Mutating a nanobody against an elongation factor EFG domain-containing protein

Target sequence, possibly a single domain of the protein: MVSACVSRCMLKALKLAGGQLLEPLMSLEITLGEEHLSPVLADLAQRRGAIHDVQTRHDNKVVLASVPLAEMMGYSTVLRTLTSGNGTFSLQLSSYEAMSSQDQNTLLRKMGGLA

Starting nanobody sequence: QVQLVESGGGLVQAGGSLRLSCAASGSISRIINYGWYRQAPGKQRDFLAVILLSGSPYYADSVKGRFTISRDNAKNTAYLQMNSLKVEDTAVYYCAALLNNPRYNTYWGQGTQVTVSS

A model of the two together, with the target as the first chain:
Amino acid sequence: MVSACVSRCMLKALKLAGGQLLEPLMSLEITLGEEHLSPVLADLAQRRGAIHDVQTRHDNKVVLASVPLAEMMGYSTVLRTLTSGNGTFSLQLSSYEAMSSQDQNTLLRKMGGLA
Amino acid sequence: QVQLVESGGGLVQAGGSLRLSCAASGSISRIINYGWYRQAPGKQRDFLAVILLSGSPYYADSVKGRFTISRDNAKNTAYLQMNSLKVEDTAVYYCAALLNNPRYNTYWGQGTQVTVSS
Repeated sequence: MVSACVSRCMLKALKLAGGQLLEPLMSLEITLGEEHLSPVLADLAQRRGAIHDVQTRHDNKVVLASVPLAEMMGYSTVLRTLTSGNGTFSLQLSSYEAMSSQDQNTLLRKMGGLA
Repeated sequence: QVQLVESGGGLVQAGGSLRLSCAASGSISRIINYGWYRQAPGKQRDFLAVILLSGSPYYADSVKGRFTISRDNAKNTAYLQMNSLKVEDTAVYYCAALLNNPRYNTYWGQGTQVTVSS
């Protein structure tokens, strides 16, 4: 669904509820060859990714996961590298999750002109 | 606060077996995934196995058939049974757990050394 918009869309997709920043939690579906499963799963663990299922469809594996949108910045390039160009993914919004104060401050630094 | 502590590592001869444990403690809600990873000196951390809340396991090709991941949800503990160990299995082994507490986050253990001698 959304493959190229992750980094620029993250800030616009943030939601305010009761004065609290909320970050989108995304449903992630990755289709890849089995030989790439190990590096992709290792990478997802570092992205706060919850793995819900790993399915086999024909000769491919399909990984179903939930990952915060913030962790998906630049993911199409990373996935292409990890899978030698043979992996694809789709994202759908699942829910919103409260950000910690530290995560909010980190995001605000990236948005703001403190650099 | 959640802590993971790995145990069961040590020195073993090639062909031998070890069983690693990963005990989670602290303010634990429901652990969604446990995973086992390893890192040899100078190399990237490699995925070995993951076990889902359902009990369904998935393995890296390099260890399929030799390693078995399991979990005991009552004890908040995961295990890695390692059989037919090879010298190339020598590494620091790490446990990871993903929880939603209060948001999705991956917690890592400190690691336990496994050394396989020829």

The site on this elongation factor EFG domain-containing protein spans a helix from Leu37 to Ala45, a loop at Arg48 and Gly49, and a strand from Ala50 to Val54. Nearby lie Glu23, Leu25, Ser66, Pro68 and the stretch from Glu97 to Asp103. The nanobody meets it with its binding loops, CDR1 to CDR3, and part of its framework. Each chain is numbered sequentially, without an antibody numbering scheme. All structures and outcomes here come from prediction rather than measurement.

Q: Does Tyr104Arg, in the binder's CDR3, weaken the predicted interaction with the target?

A: Yes, it weakens it. Tyr104 only grazes target Leu25, His52, Ser66 and Glu97, yet with arginine the binder cannot be placed reliably. A long, charged side chain may suit this partly nonpolar spot poorly. The starting design remains the running best.

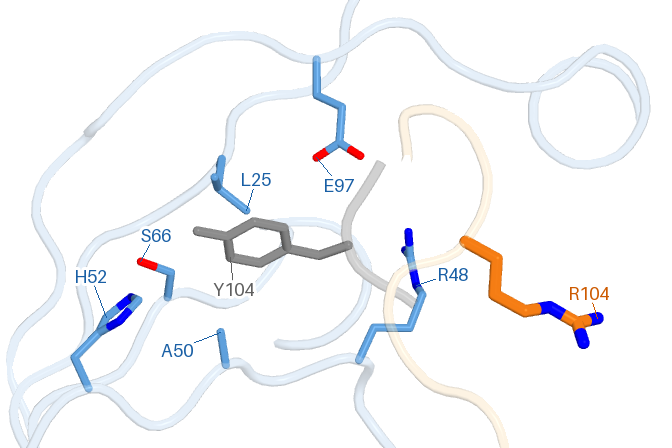
Tyr104Arg is overlaid on the earlier pose, with the old side chain gray, the new one orange, and target residues including Leu25, His52 and Glu97 blue. The close-ups each come from a single predicted structure, whose polar contacts are dashed; some don't hold up in repeat predictions, and the text doesn't count them.

Q: With Asn33Gly in CDR1, would the binder be expected to hold the target more firmly?

A: No, less firmly. Asn33 hydrogen-bonds to the backbone of target Ile51. Glycine has no side chain to offer that bond, which may be why no dependable binding arrangement emerges.

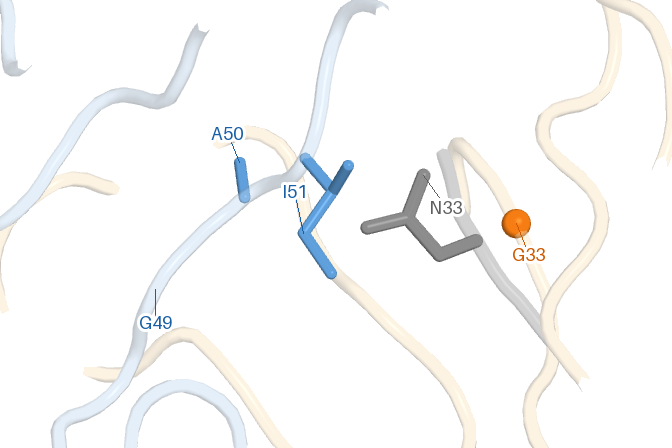
Asn33Gly is overlaid on the earlier pose beside target Gly49, Ala50 and Ile51.

Q: For predicted binding, is the Tyr104Gly variant an upgrade or a downgrade?

A: A downgrade. Removing the ring leaves the binder's placement uncertain, suggesting that some bulk near target Leu25 matters even though the tyrosine's contacts are light.

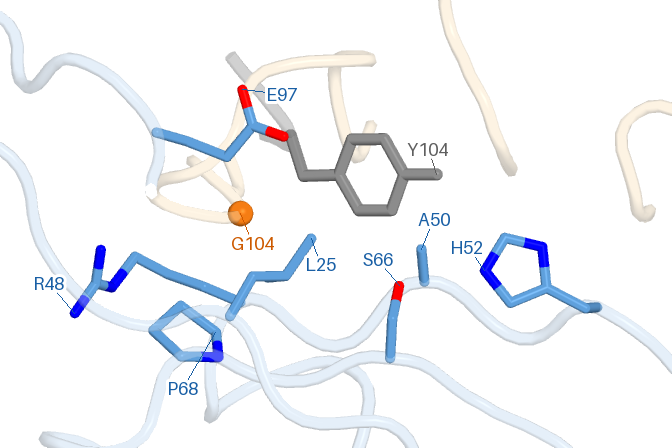
Tyr104Gly appears with target residues including Leu25, Ala50, Ser66 and Glu97.

Q: Should Asn33Leu be considered a predicted downgrade from the running best?

A: Yes, a large one, with no trustworthy model of the complex. Leucine is about the size of asparagine, but its side chain cannot hydrogen-bond to target Ile51, so filling the space appears not to be enough.

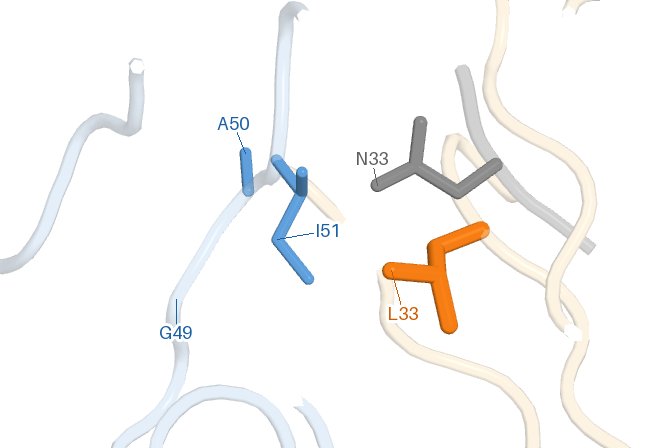
Asn33Leu is shown with target Gly49, Ala50 and Ile51.

Q: Does Leu98Arg in CDR3 weaken the modelled interaction?

A: No, it is essentially unaffected. Leucine rests on target Ala50, while arginine lies along Arg48, Gly49 and Ala50 and hydrogen-bonds to the Arg48 backbone. The binder shifts, and its Arg103 meets target Ala98, but its Asn33 loses the bond to target Ile51 and its Phe47 leaves target Leu41. Gains and losses seem to cancel, and the mutation is not kept.

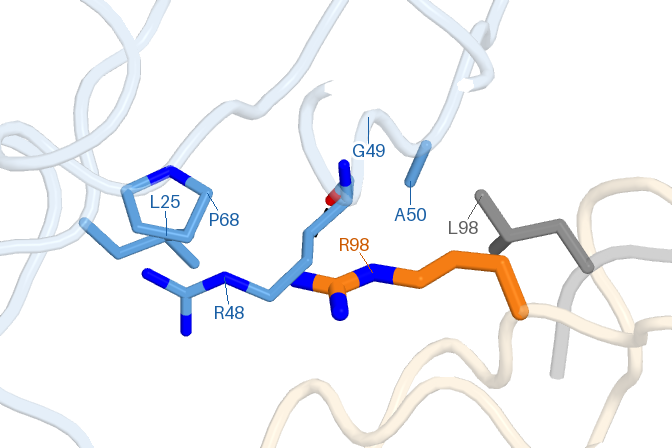
Leu98Arg appears with target residues including Arg48, Gly49 and Ala50.

Q: Would Asn33Trp give the binder a firmer predicted hold?

A: No, a looser one. A bulky ring replaces the amide that bonds to target Ile51, and the binder finds no convincing position. Small, medium and large replacements all fall short, which points to asparagine's hydrogen bonding.

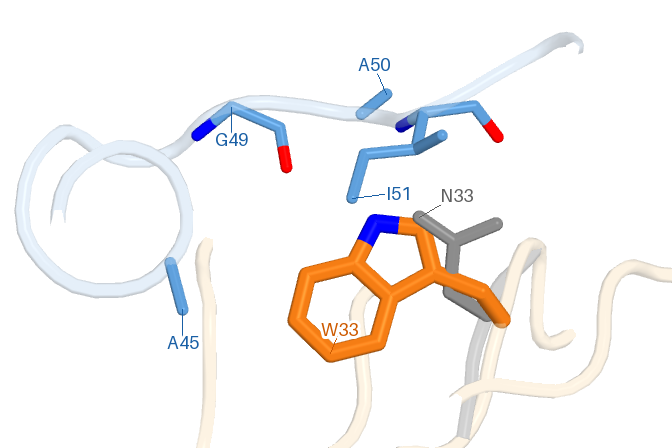
Asn33Trp is overlaid on the earlier pose near target Ala45, Gly49, Ala50 and Ile51.

Q: For computed binding, is Leu52Ser in CDR2 an upgrade or a downgrade?

A: Neither; a sideways move. Leucine just brushes target Ile51, His52 and Asp53, and serine makes no consistent contact, so there is probably little to lose. Binder Tyr104 gains contact with target Arg48 and Pro68, but the running best is unchanged.

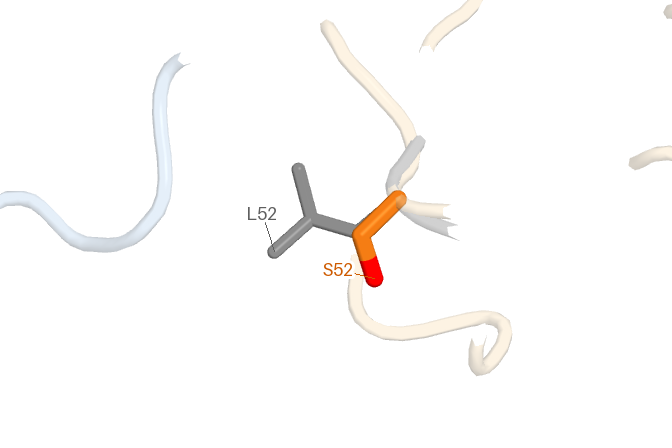
Leu52Ser is shown with the old binder overlaid on the new pose.

Q: Should Tyr104Ile count as a downgrade in predicted binding?

A: No, it is essentially a lateral move, and is not kept. Isoleucine settles against target Leu25 and Ala50 in place of tyrosine's glancing contacts, and binder Arg103 reaches target Ala98 and Met99. Set beside arginine and glycine, this suggests that position 104 needs nonpolar bulk but can do without a ring.

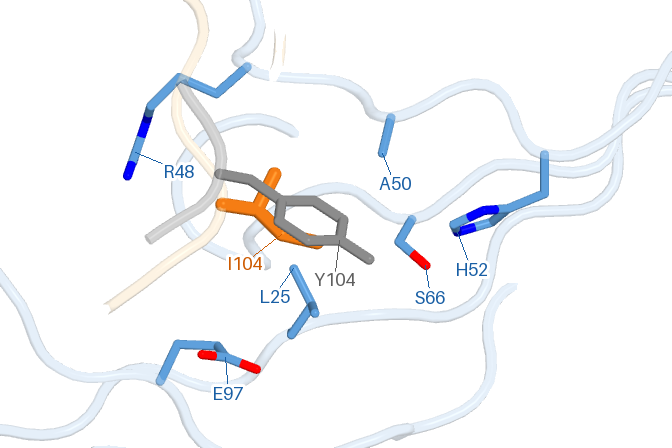
Tyr104Ile appears with target residues including Leu25, Ala50 and Ser66.

Q: Does Leu98Ile weaken the predicted interaction?

A: No, the interaction tightens greatly, and this variant becomes the running best. Isoleucine keeps the contact with target Ala50 and adds Gly49. Elsewhere, binder Arg103 gains target Ala98 and binder Phe47 loses target Leu41. Branching closer to the backbone may fit these small target residues better, though such modest contact changes do not fully explain so large a gain.

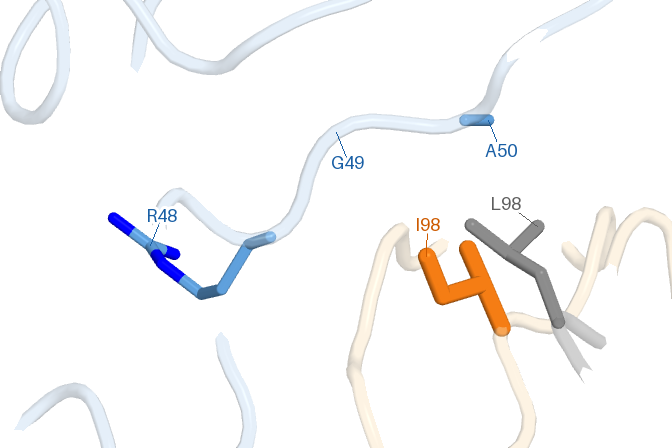
Leu98Ile is shown with target Arg48, Gly49 and Ala50.

Q: With Ile32Glu added in CDR1, would the binder be expected to hold on more firmly?

A: Yes, more firmly, and the mutation is carried forward. Like isoleucine, glutamate lies against target Ala50, but it also hydrogen-bonds to target His52. Binder Arg103 trades target Ala98 for Glu97 and forms a salt bridge with target Asp103, although it nears the similarly charged target Arg48. Binder Ile98 loses target Gly49. The new polar interactions plausibly outweigh these costs.

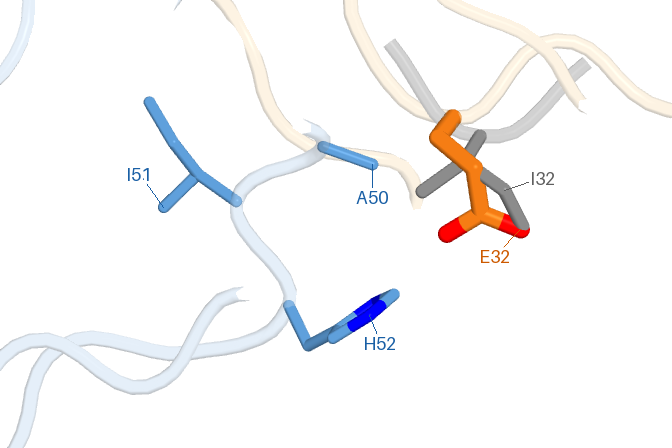
Ile32Glu is shown with target Ala50, Ile51 and His52.

Q: For predicted binding, is Asn100Lys together with Tyr104Leu, both in CDR3, an upgrade or a downgrade?

A: An upgrade, and both join the running best. Asparagine's hydrogen bond to target Glu97 gives way to a lysine that lies against that acidic residue and forms a salt bridge. Tyr104 by now sits against target Leu25, Ala50 and Ser66, with its backbone bonded to Glu97; leucine preserves all this and adds target Arg48 and Gly49. Binder Asn33 gains target Ala50, while binder Glu32 loses its bond to target His52. Charge pairing and closer nonpolar fit may both help, but this round cannot separate them.

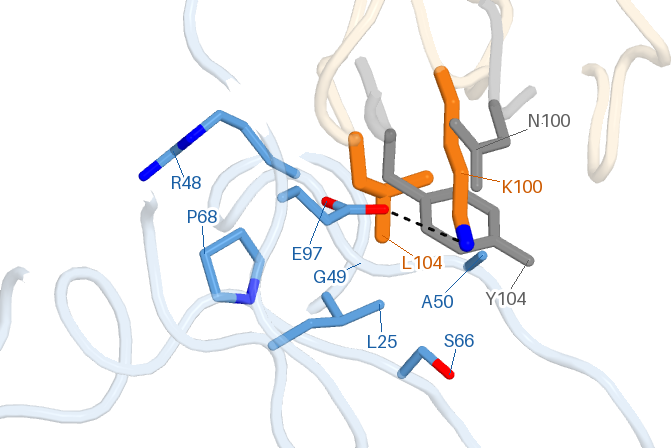
Asn100Lys and Tyr104Leu appear with target residues including Leu25, Arg48, Ala50 and Glu97.

Q: Should Thr106Tyr in CDR3 be considered a predicted downgrade from the running best?

A: Yes, a steep one. Both residues hydrogen-bond to the backbone of target Ala45, so that bond does not explain it. Elsewhere, binder Asn33, Lys100 and Arg103 lose their packing against target Ala50, Glu97 and Glu23, respectively. The larger ring may nudge the rest of the interface out of place. Threonine stays.

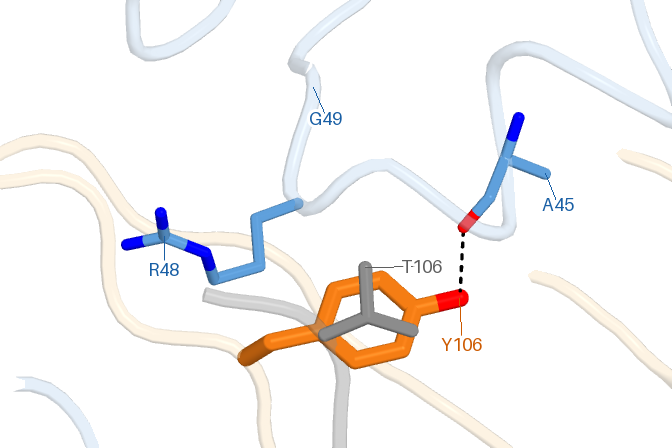
Thr106Tyr is shown with target Ala45, Arg48 and Gly49.

Q: Does combining Ile98Leu with Lys100Gly weaken the modelled interaction?

A: Yes, severely, and neither is kept. Glycine gives up the salt bridge and hardly reaches target Glu97. Leucine keeps target Gly49 and Ala50, both of which Ile98 contacts at this stage, and adds Arg48. However, binder Arg103, Leu104 and Asn105 lose packing against target Glu23, Gly49 and Arg48, respectively. The earlier Leu98Ile round suggests that the reversal contributes, and the lost charge pair may too, but their shares are unknown.

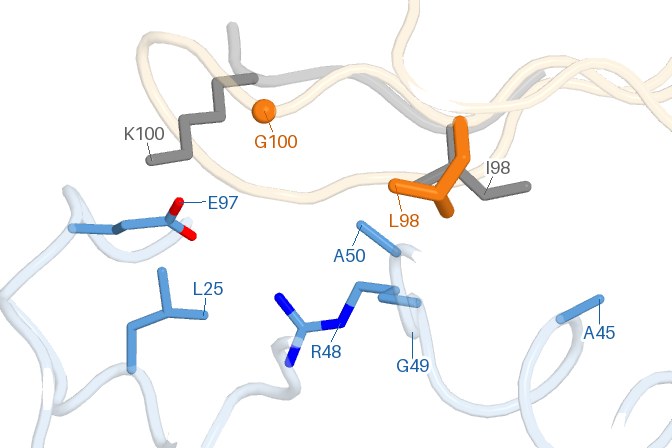
Ile98Leu and Lys100Gly appear with target residues including Arg48, Gly49, Ala50 and Glu97.

Q: With Asn33Trp and Leu104Trp, would the predicted hold be firmer?

A: No, far less firm, and the pair is dropped. Asn33 bonds to target Ile51 and Leu104 nestles among target Leu25, Ala50 and their neighbors, whereas the double tryptophan variant has no reliable placement. Crowding is a plausible cause. Since Asn33Trp is already unfavorable alone, the effect of Leu104Trp remains unclear.

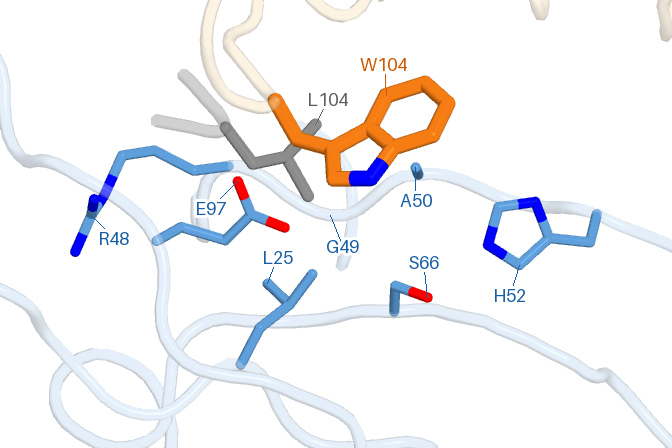
Leu104Trp appears with target residues including Leu25, Arg48, Ala50 and Ser66.

Q: For computed binding, is Tyr59Phe in CDR2 plus Asn105Ser in CDR3 an upgrade or a downgrade?

A: Neither; a sideways move that is not adopted. Binder position 59 goes from a backbone hydrogen bond with target Ser38 to a faint touch, and the shorter serine only skims target Arg48, where asparagine packs. Binder Leu104 gains a backbone hydrogen bond to target Arg48 and contact with Pro68, which may compensate.

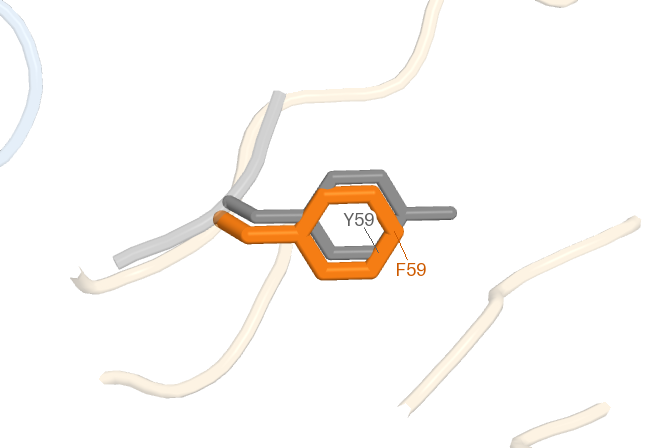
Tyr59Phe is shown in close-up, with no target residue near enough to draw.

Q: Should Tyr59Leu count as a predicted downgrade?

A: No, it is essentially a lateral move, so tyrosine stays. The hydrogen bond to target Ser38 survives, and binder Leu104 again gains a backbone bond to target Arg48. Position 59 bonds through its backbone, which probably explains why these side chain swaps matter little.

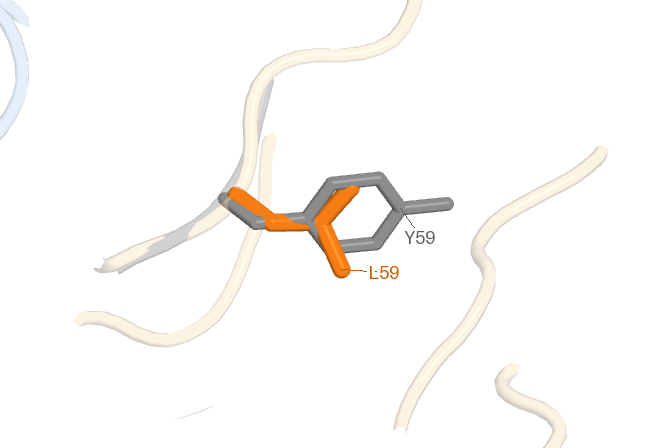
Tyr59Leu is shown in close-up without target residues.

Q: Does Leu52Val weaken the predicted interaction?

A: No, it is about the same, and the running best stands. Leu52 now rests on target Ile51 and Asp53, while the shorter valine reaches only Ile51. Binder Tyr37 and Phe47 gain target Ala45 and Leu41, respectively. Binder Tyr58 swaps contact with target Leu41 for a hydrogen bond to Asp53, and binder Leu104 loses target Gly49. These exchanges appear to balance.

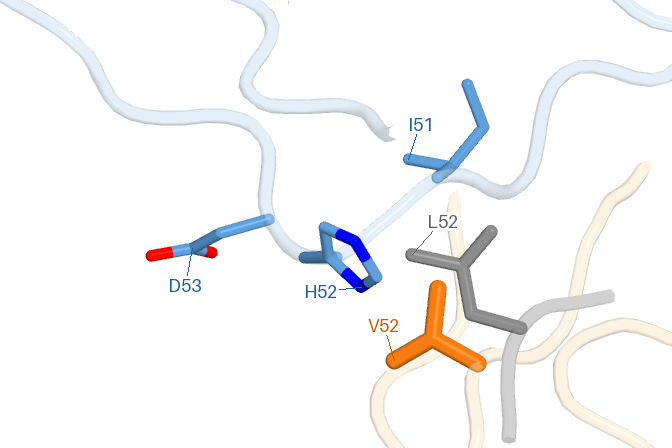
Leu52Val is shown with target Ile51, His52 and Asp53.

The overall best design carries Ile32Glu, Leu98Ile, Asn100Lys and Tyr104Leu. It is predicted to bind far better than the starting nanobody, and its interface is modelled with confidence.

Final sequence: QVQLVESGGGLVQAGGSLRLSCAASGSISRIENYGWYRQAPGKQRDFLAVILLSGSPYYADSVKGRFTISRDNAKNTAYLQMNSLKVEDTAVYYCAAILKNPRLNTYWGQGTQVTVSS

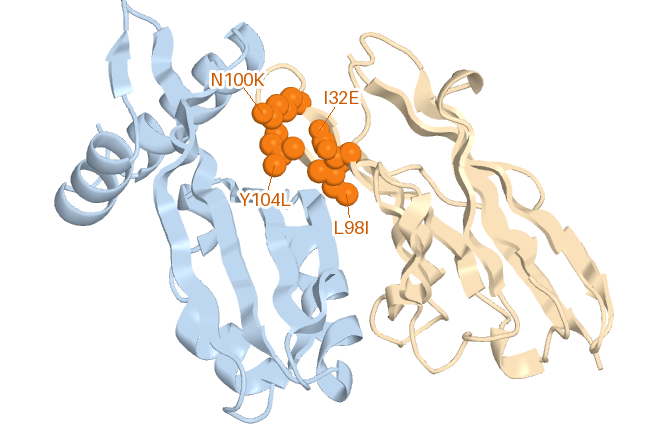
The whole final complex is shown with the target pale blue, the binder pale orange, and side chains that differ from the start as orange spheres.

The predictions favor a binder that fits closely around target Gly49, Ala50 and Ile51. That means asparagine at binder position 33 to hydrogen-bond to the target backbone, isoleucine rather than leucine at 98, and nonpolar bulk such as leucine at 104, facing target Leu25. Glutamate is favored over isoleucine at binder position 32, although its bond to target His52 does not persist.

Around that center, the favored design pairs positive side chains with acidic ones: binder Lys100 with target Glu97, and binder Arg103 with target Glu23 and Asp103. The gain with Lys100 is seen only alongside Leu104, and Arg103 is never varied. Binder Phe47 and Tyr58, also unvaried, cover the target helix, where the small, polar Thr106 supplies a hydrogen bond. Binder positions 52, 59 and 105 tolerate the replacements tried, without benefit. The predictions argue against replacing Asn33, putting arginine or glycine at 104, enlarging 106 to tyrosine, or giving up Ile98 and Lys100 together.